# Side-chain preferences of a nanobody against a cyanobacterial CYTH protein

A tryptophan on a β-strand offers a broad aromatic surface amid the largely charged and polar side chains of this binding site. It belongs to the target, a CYTH domain-containing protein from Cyanobacteriota, and the binder is a nanobody (VHH).

Target sequence: MGLEIERRFLVRGDAWRSLAGPPQRLRQGYLASSAKGITVRLRLQSDGQAWLTLKAAADSSGIARHEFEYSIPASDAEALWALAPHRLEKTRYALELEGGDWVVDCFSDRNAPLVLAEVELDRADQTLTLPDWCVAELTGESRWANAVLASQPVSSWPEQERRRLGLL

Starting nanobody: QVQLQESGGGLVQAGGSLRLSCAASGYTYRINYMGWYRQAPGKEREFVAAIQYDGSTNYADSVKGRFTISRDNAKNTVYLQMNSLKPEDTAVYYCAASRSPELGPRYWGQGTQVTVSS

This is the structural model for those sequences.
């Protein structure tokens, strides 16, 4: 397929957990990233699978991206992880929730205690009913992109801002 | 929503074979990633095999050379041929599907028991 259409939200509270399936722990390394170029990402999953992913903006809207994913050997992924200049770790939960393919990501380490939701959609103009725990839409805001969080994690943000966002 | 129905589980002696099937129904549009996971009592659910729409496959090291995954895109059905079965393959086998590997498994079947006796 090659086109990813998604919306992203800041999550508050734990109400989403009643909808969550099994956790998947993810390690992500960013080998190349730029605002207008191709993002090259390595992902190691707790189930033993590993992926090399290329992403690029599909248009100026920020909701759609070209996406190419390739399975790679776990040993190569471990080597690429060690070489990646920017890394992040999170636990992903798929949610049983209507309107699209919802996930919640709970970030660890330098991005704790950040929790984000993502929903992958069939169309950019698709109507979506938001749960109460989605407290702000972050779609298209570069600061909240995983590649940027890997290099500038929330732990590096000004304390006043972290306090205002509930990220202390 | 997508529903997944597994079939083909059962009891088999070590060295034997089984073929699992999983049919997807509902909103199957753009289901690219389909596969199998398994869970033994007291253990975490673990990856077994997956296949993408274009036929690309991926296997856990523990099953390479013994298991073969295939799919029929017209029927939205995935198959797992399990040969040379060992007692450690005993588990509940779950069919899994999603729009892409990026999302990880989203839709799950109810599971089918595979029991390998020595």
């Amino acid at each position: 397929m090659g086109l990813e259409i998604e919306r992203r939200f800041l999550v508050r509270g734990d109400a989403w957990r009643s909808l969550a399936g099994p956790p998947q722990r993810l390690r992500q390394g960013y080998l190349a990233s730029s605002a207008k170029g191709i993002t090259v990402r390595l992902r190691l999953q707790s189930d033993g699978q590993a992926w090399l992913t290329l992403k690029a903006a599909a248009d100026s809207s920020g909701i759609a991206r070209h996406e190419f994913e390739y399975s790679i050997p776990a040993s190569d992924a471990e080597a690429l992880w060690a070489l990646a200049p920017h890394r992040l770790e999170k636990t992903r939960y798929a949610l049983e929730l209507e309107g699209g393919d919802w996930v919640v990501d709970c970030f660890s380490d330098r991005n704790a205690p950040l929790v984000l939701a993502e929903v992958e959609l069939d169309r950019a103009d698709q109507t979506l009913t938001l749960p109460d725990w989605c407290v702000a839409e972050l779609t298209g805001e570069s600061r909240w992109a995983n590649a940027v969080l890997a290099s500038q994690p929330v732990s590096s943000w000004p304390e006043q801002e972290r306090r205002r966002l509930g990220l202390l | 929503q997508v529903q997944l129905q597994e079939s083909g589980g059962g009891l088999v002696q070590a060295g034997g074979s089984l073929r699992l099937s999983c049919a997807a129904s509902g909103y199957t549009y753009r289901i690219n990633y389909m596969g199998w996971y398994r869970q033994a009592p007291g253990k975490e659910r673990e990856f077994v095999a997956a296949i993408q729409y274009d036929g690309s496959t991926n296997y856990a090291d523990s099953v390479k050379g013994r298991f073969t995954i295939s799919r029929d895109n017209a029927k939205n059905t995935v198959y797992l041929q399990m040969n040379s079965l060992k007692p450690e393959d005993t588990a509940v086998y779950y069919c899994a599907a999603s729009r892409s590997p990026e999302l990880g498994p989203r839709y799950w079947g109810q599971g089918t028991q595979v029991t390998v006796s020595s």

Every complex described here is a computed model, and every outcome a prediction rather than a measurement. Numbering runs sequentially along each chain and follows no antibody scheme. Each candidate is made from the parent, the best design so far, and its swaps are carried forward only if it improves on that parent.

## 1. Y27F/E102S

Y27 in CDR1 has no stable contact. E102 in CDR3 forms salt bridges with target R41 and K55 but lies near the like charges of target E4, E67 and E69. This candidate is predicted to bind more tightly and becomes the parent.

S102 keeps the backbone hydrogen bonds to target R43, E69 and R92 and adds side-chain bonds to E67 and E69, while F27 remains unengaged. Relief of repulsion plausibly outweighs the lost salt bridges, although the swaps are not separated here.

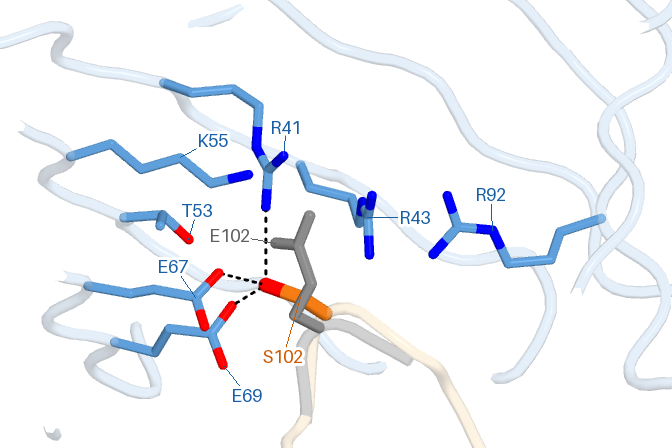
E102S, with the old side chain gray, the new one orange, and target residues including R41, K55, E67 and E69 blue. Throughout, dashed lines are the polar contacts of just the one model drawn; the text goes by what most predictions agree on, which may be fewer bonds.

## 2. F27Y/Q52S

The unengaged F27 reverts to tyrosine, and serine replaces Q52 of CDR2, which rests against target W51. In the presence of these swaps, predicted binding appears greatly diminished. Neither new residue holds a contact. Serine is probably too short to reach the indole ring, though the reversion may also contribute.

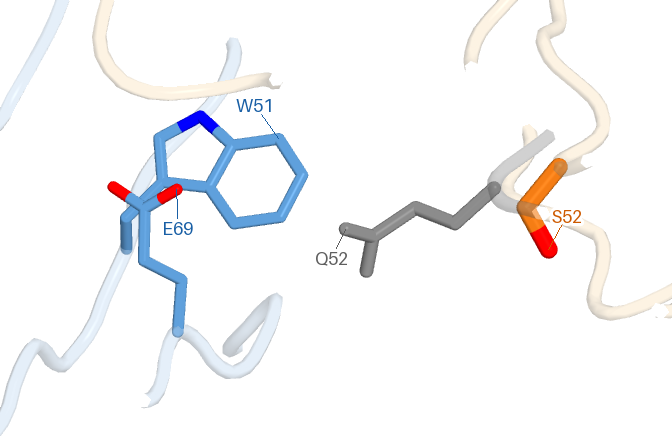
Q52S beside target W51 and E69.

## 3. Q52L/R106Q

Q52 lies against target W51, while R106 in CDR3 forms a salt bridge with target D101 and a hydrogen bond to the backbone of L95. With Q52L/R106Q in place, the binder is predicted to outperform the parent by a wide margin, and both swaps are kept.

L52 still covers W51. Q106 stays against target D101 and bonds to the backbone of target W102, and binder L103 gains contact with target V103. Leucine may suit the aromatic surface better than an amide does, but neither swap can be credited alone.

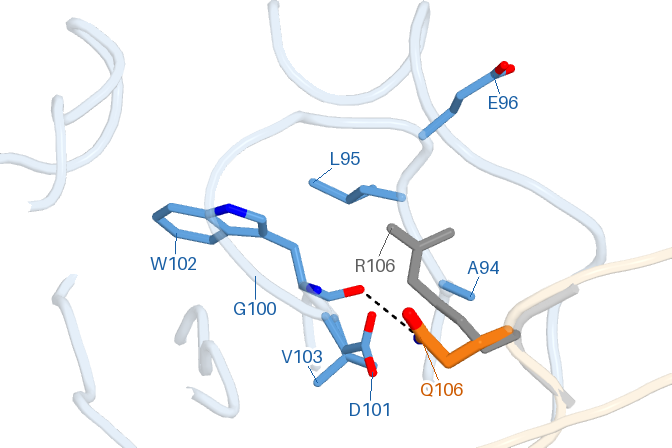
R106Q among target L95, D101, W102 and V103.

## 4. G104I

G104 in CDR3 makes no lasting contact. With isoleucine there, the nanobody is expected to bind much more loosely. I104 reaches target Q24 and R92, but binder L52 leaves W51, P101 leaves E69, and S102 loses its backbone bond to R92. The added bulk seems to displace the loop.

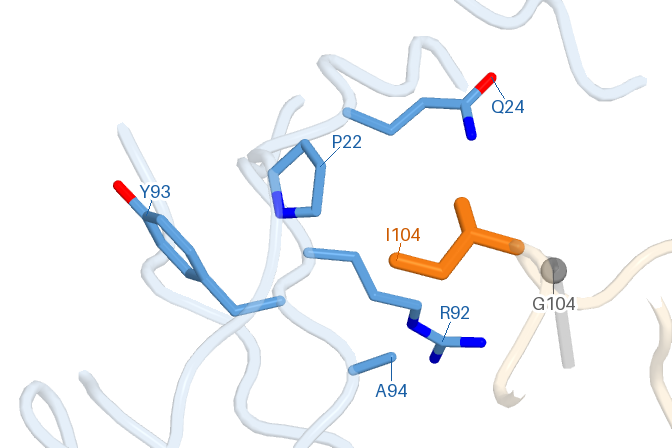
G104I near target Q24, R92 and A94.

## 5. A50V/S102A

A50 in CDR2 grazes target Q49, and the S102 hydroxyl now bonds to target R41, E67 and E69. Under A50V/S102A, modelled binding appears sharply reduced. V50 gains nothing, while A102 retains only backbone bonds to target R43 and E69. The missing hydroxyl is a likely cause, though valine may share responsibility.

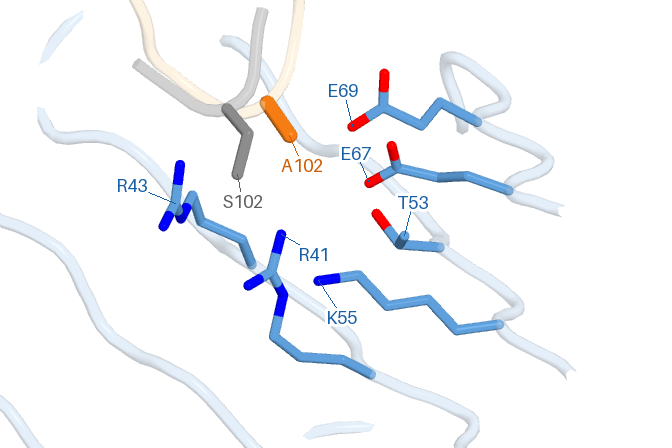
S102A facing target R41, R43, E67 and E69.

## 6. N32F/L103W

N32 in CDR1 brushes target M1, and L103 in CDR3 nestles against target D101 and V103. With both aromatics in place, the binder is predicted to fall far below the parent. No reliable arrangement of the complex emerges, so crowding by the larger tryptophan is only a conjecture.

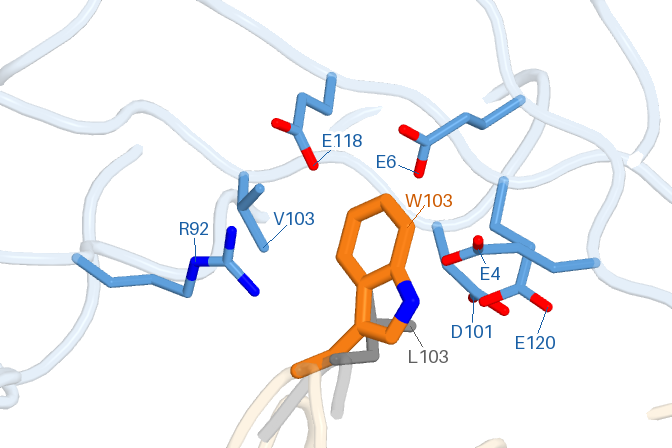
L103W among target R92, D101, V103 and E120.

## 7. S102K/P105L

S102 bonds to target R41, E67 and E69, whereas P105 in CDR3 only skims target Q24 and A94. This pair is predicted to make binding far looser, and the nanobody cannot be placed with confidence. Lysine may be too long for the serine's niche, and removing proline may relax the loop.

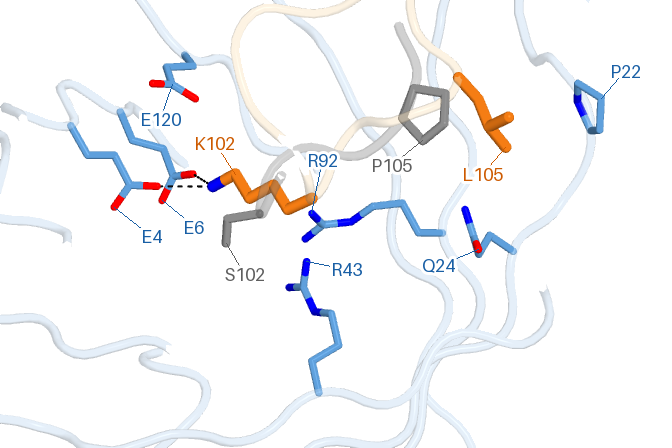
S102K/P105L with target E4, E6, Q24, R43 and R92.

## 8. T28Y/S102P

T28 in CDR1 hydrogen-bonds to target D122, and S102 engages target E69 and its neighbours through both side chain and backbone. In the presence of T28Y/S102P, computed binding appears severely weakened. The new contacts are uncertain, but proline lacks both a hydroxyl and a backbone NH, so it is unlikely to reproduce serine's bonding.

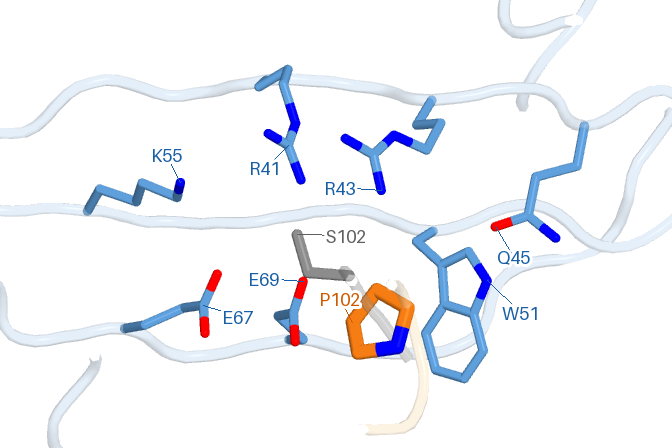
S102P beside target R41, R43, E67 and E69.

## 9. L52I/L103V

L52 covers target W51, and L103 meets target D101 and V103. With these conservative swaps in place, the binder is expected to underperform the parent substantially. I52 still contacts W51, but the new valine only grazes target R43, R92, V103 and E120. Lost reach at binder position 103 is the likelier explanation.

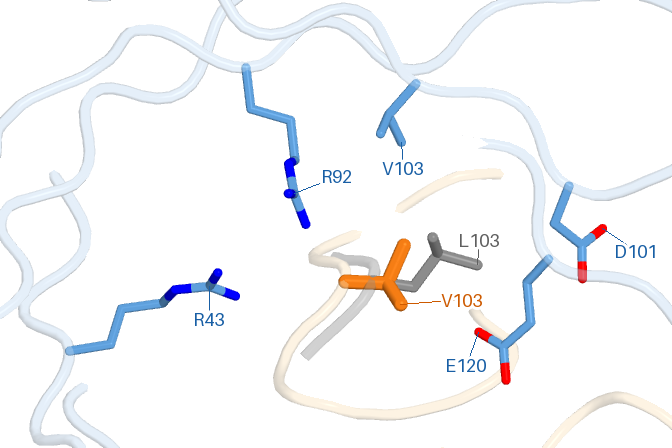
L103V among target R43, R92, D101, V103 and E120.

## 10. S102E

The original glutamate replaces S102, the partner of target R41, E67 and E69. On this parent, the reversion is predicted to bind much more loosely and yields no dependable complex. The single swap isolates the preference for serine over glutamate, consistent with repulsion from the nearby target carboxylates.

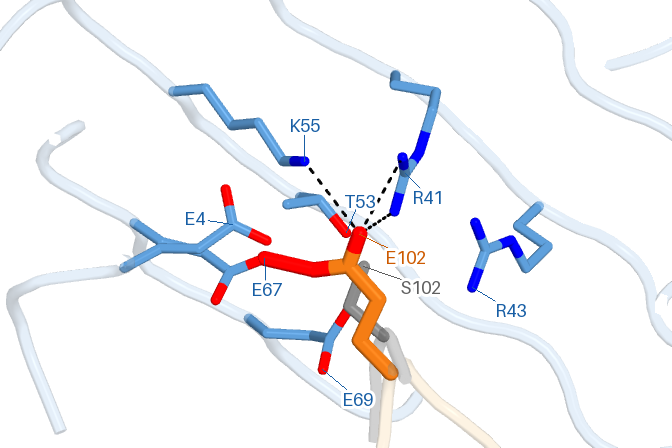
S102E near target E4, R41, K55, E67 and E69.

## 11. T57A

T57 in CDR2 has no persistent target contact. In the presence of T57A, predicted binding appears enhanced, and this candidate becomes the parent. A57 is equally unengaged, but its neighbour N58 regains packing against target S71. A local adjustment of CDR2 is possible, though the contacts offer no direct explanation.

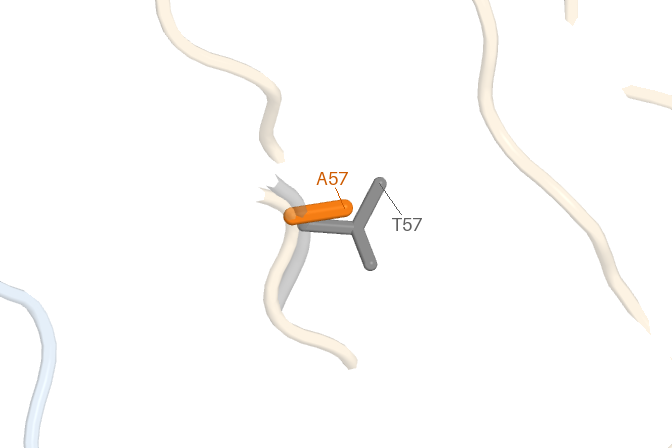
T57A, with no target residue close enough to be drawn.

## 12. P101R/P105I

In CDR3, P101 sits against target W51 and E69, and P105 lightly touches target A94. With both prolines replaced, the binder is predicted to trail the parent by far. Its placement is unresolved, perhaps because the prolines help hold the loop in shape.

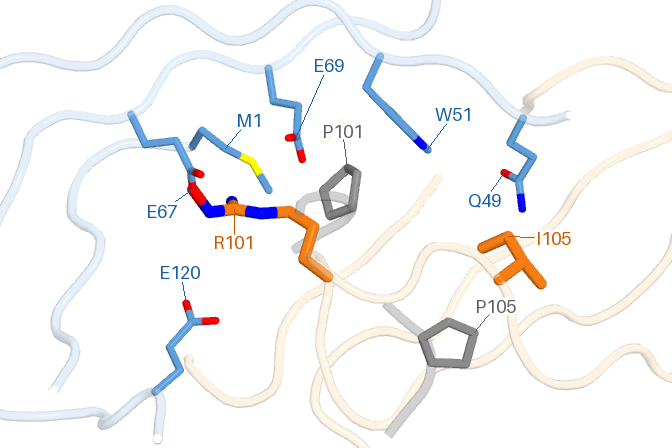
P101R/P105I with target residues including W51, E67 and E69.

## 13. Y33Q/S102N

Y33 in CDR1 bonds to target Q49 and leans on W51, while S102 bonds to target R41, E67 and E69. This candidate is expected to bind far less tightly, and no trustworthy geometry results. Glutamine gives up the aromatic ring, and asparagine, though polar, may fit poorly where serine sits.

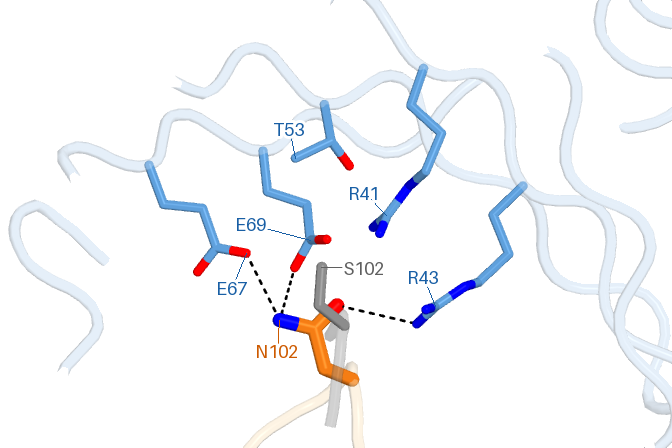
S102N facing target R41, R43, E67 and E69.

## 14. P101R/Y107F

Binder P101 contacts target W51 and E69, and Y107 in CDR3 both touches and hydrogen-bonds to target D101. Under these swaps, modelled binding appears greatly diminished, with no settled placement. Arginine at binder position 101 again accompanies a large loss, but the missing tyrosine hydroxyl could also matter.

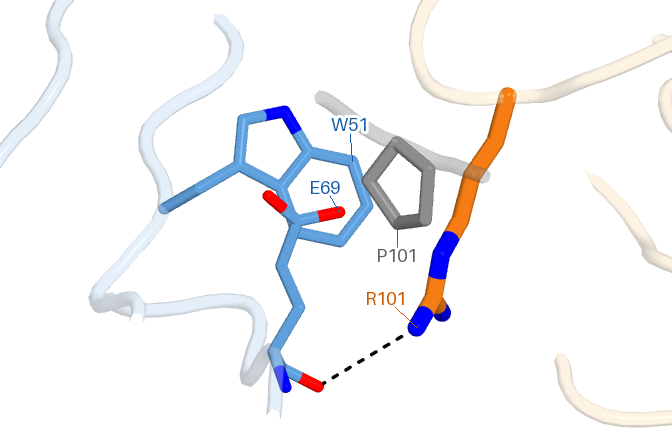
P101R beside target W51 and E69.

## 15. Y33H/Y107E

Y33 engages target Q49 and W51, and Y107 engages target D101. With Y33H/Y107E in place, the binder is predicted to underperform the parent heavily. H33 keeps W51 but loses Q49, E107 holds no contact, and binder T28 and Y29 release target D122 and D101, respectively. Repulsion between E107 and this acidic patch may contribute.

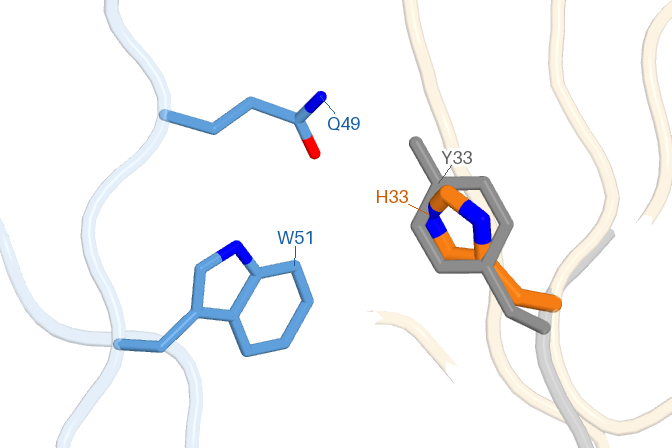
Y33H beside target Q49 and W51.

## 16. N58V/P101G

N58 bonds to target Q49 and touches S71, while P101 rests on target W51 and E69. The resulting nanobody is predicted to bind much more loosely. V58 barely reaches Q49 and S71, G101 trades packing for a backbone bond to E69, and binder L103 loses its packing. A lost amide and a more flexible CDR3 are both plausible causes.

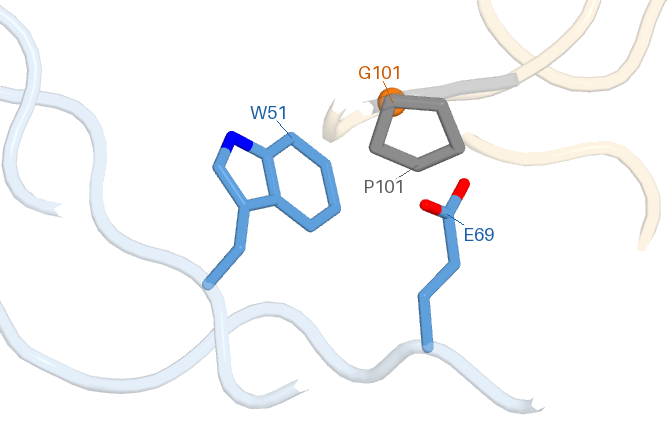
P101G next to target W51 and E69.

## 17. A50G

A50 makes only glancing contact with target Q49. In the presence of A50G, computed binding appears diminished, though less severely than in the preceding losses. G50 has no stable contact, and CDR1 rearranges: Y29 moves from target D101 to D122, which R30 also engages as T28 lets go. The methyl group may therefore support the interface indirectly.

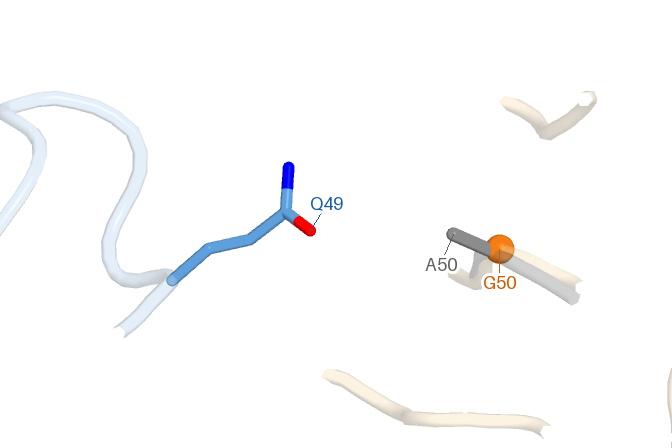
A50G near target Q49.

## 18. R30F/P101M

R30 in CDR1 lies against target M1, and P101 against target W51 and E69. With R30F/P101M in place, the binder is predicted to fall far short of the parent, and its position is uncertain. Methionine may be unable to replace proline's backbone constraint, although the effect of R30F is not separable.

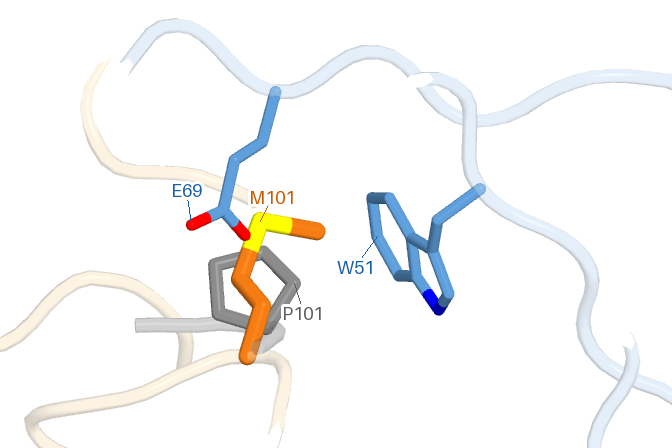
P101M, laid onto the earlier design's pose, with target W51 and E69.

## What the target asks of a binder

The best design is candidate 11, which carries Y27F/Q52L/T57A/E102S/R106Q. It has a confidently modelled interface and is predicted to bind far better than the starting nanobody.

Final sequence: QVQLQESGGGLVQAGGSLRLSCAASGFTYRINYMGWYRQAPGKEREFVAAILYDGSANYADSVKGRFTISRDNAKNTVYLQMNSLKPEDTAVYYCAASRSPSLGPQYWGQGTQVTVSS

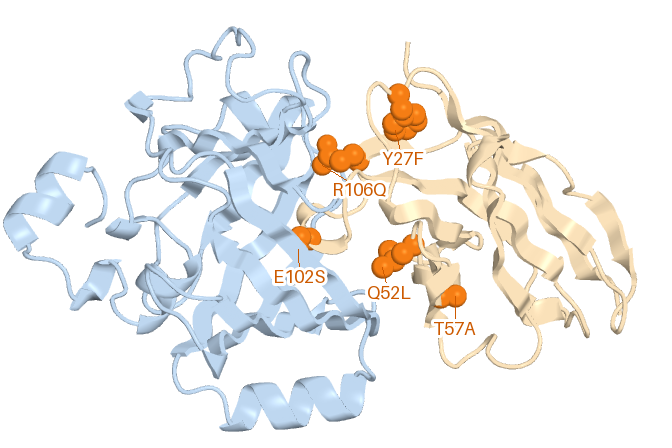
The whole final complex, with the target pale blue, the binder pale orange, and side chains that differ from the start as orange spheres.

The predictions favor a small, neutral hydroxyl at binder position 102, where serine bonds to both basic and acidic target residues. On either side, they favor proline at 101 against target W51 and leucine at 103 reaching target V103. Binder Y33 and L52 supply aromatic and aliphatic cover for W51, while Y33, Y37 and N58 hydrogen-bond to target Q49. The acidic patch at target D101 and D122 is met by the positive charge of binder R99, the hydroxyls of T28, Y29 and Y107, and packing from Q106.

Single swaps also favor alanine at binder positions 50 and 57 and glycine at 104, although none makes a substantial contact. The predictions disfavor glutamate at 102 and bulk at 104. Less certainly, because the evidence comes from paired swaps, they disfavor other replacements of S102, resizing L103, and removing the CDR3 prolines or the tyrosines at 33 and 107.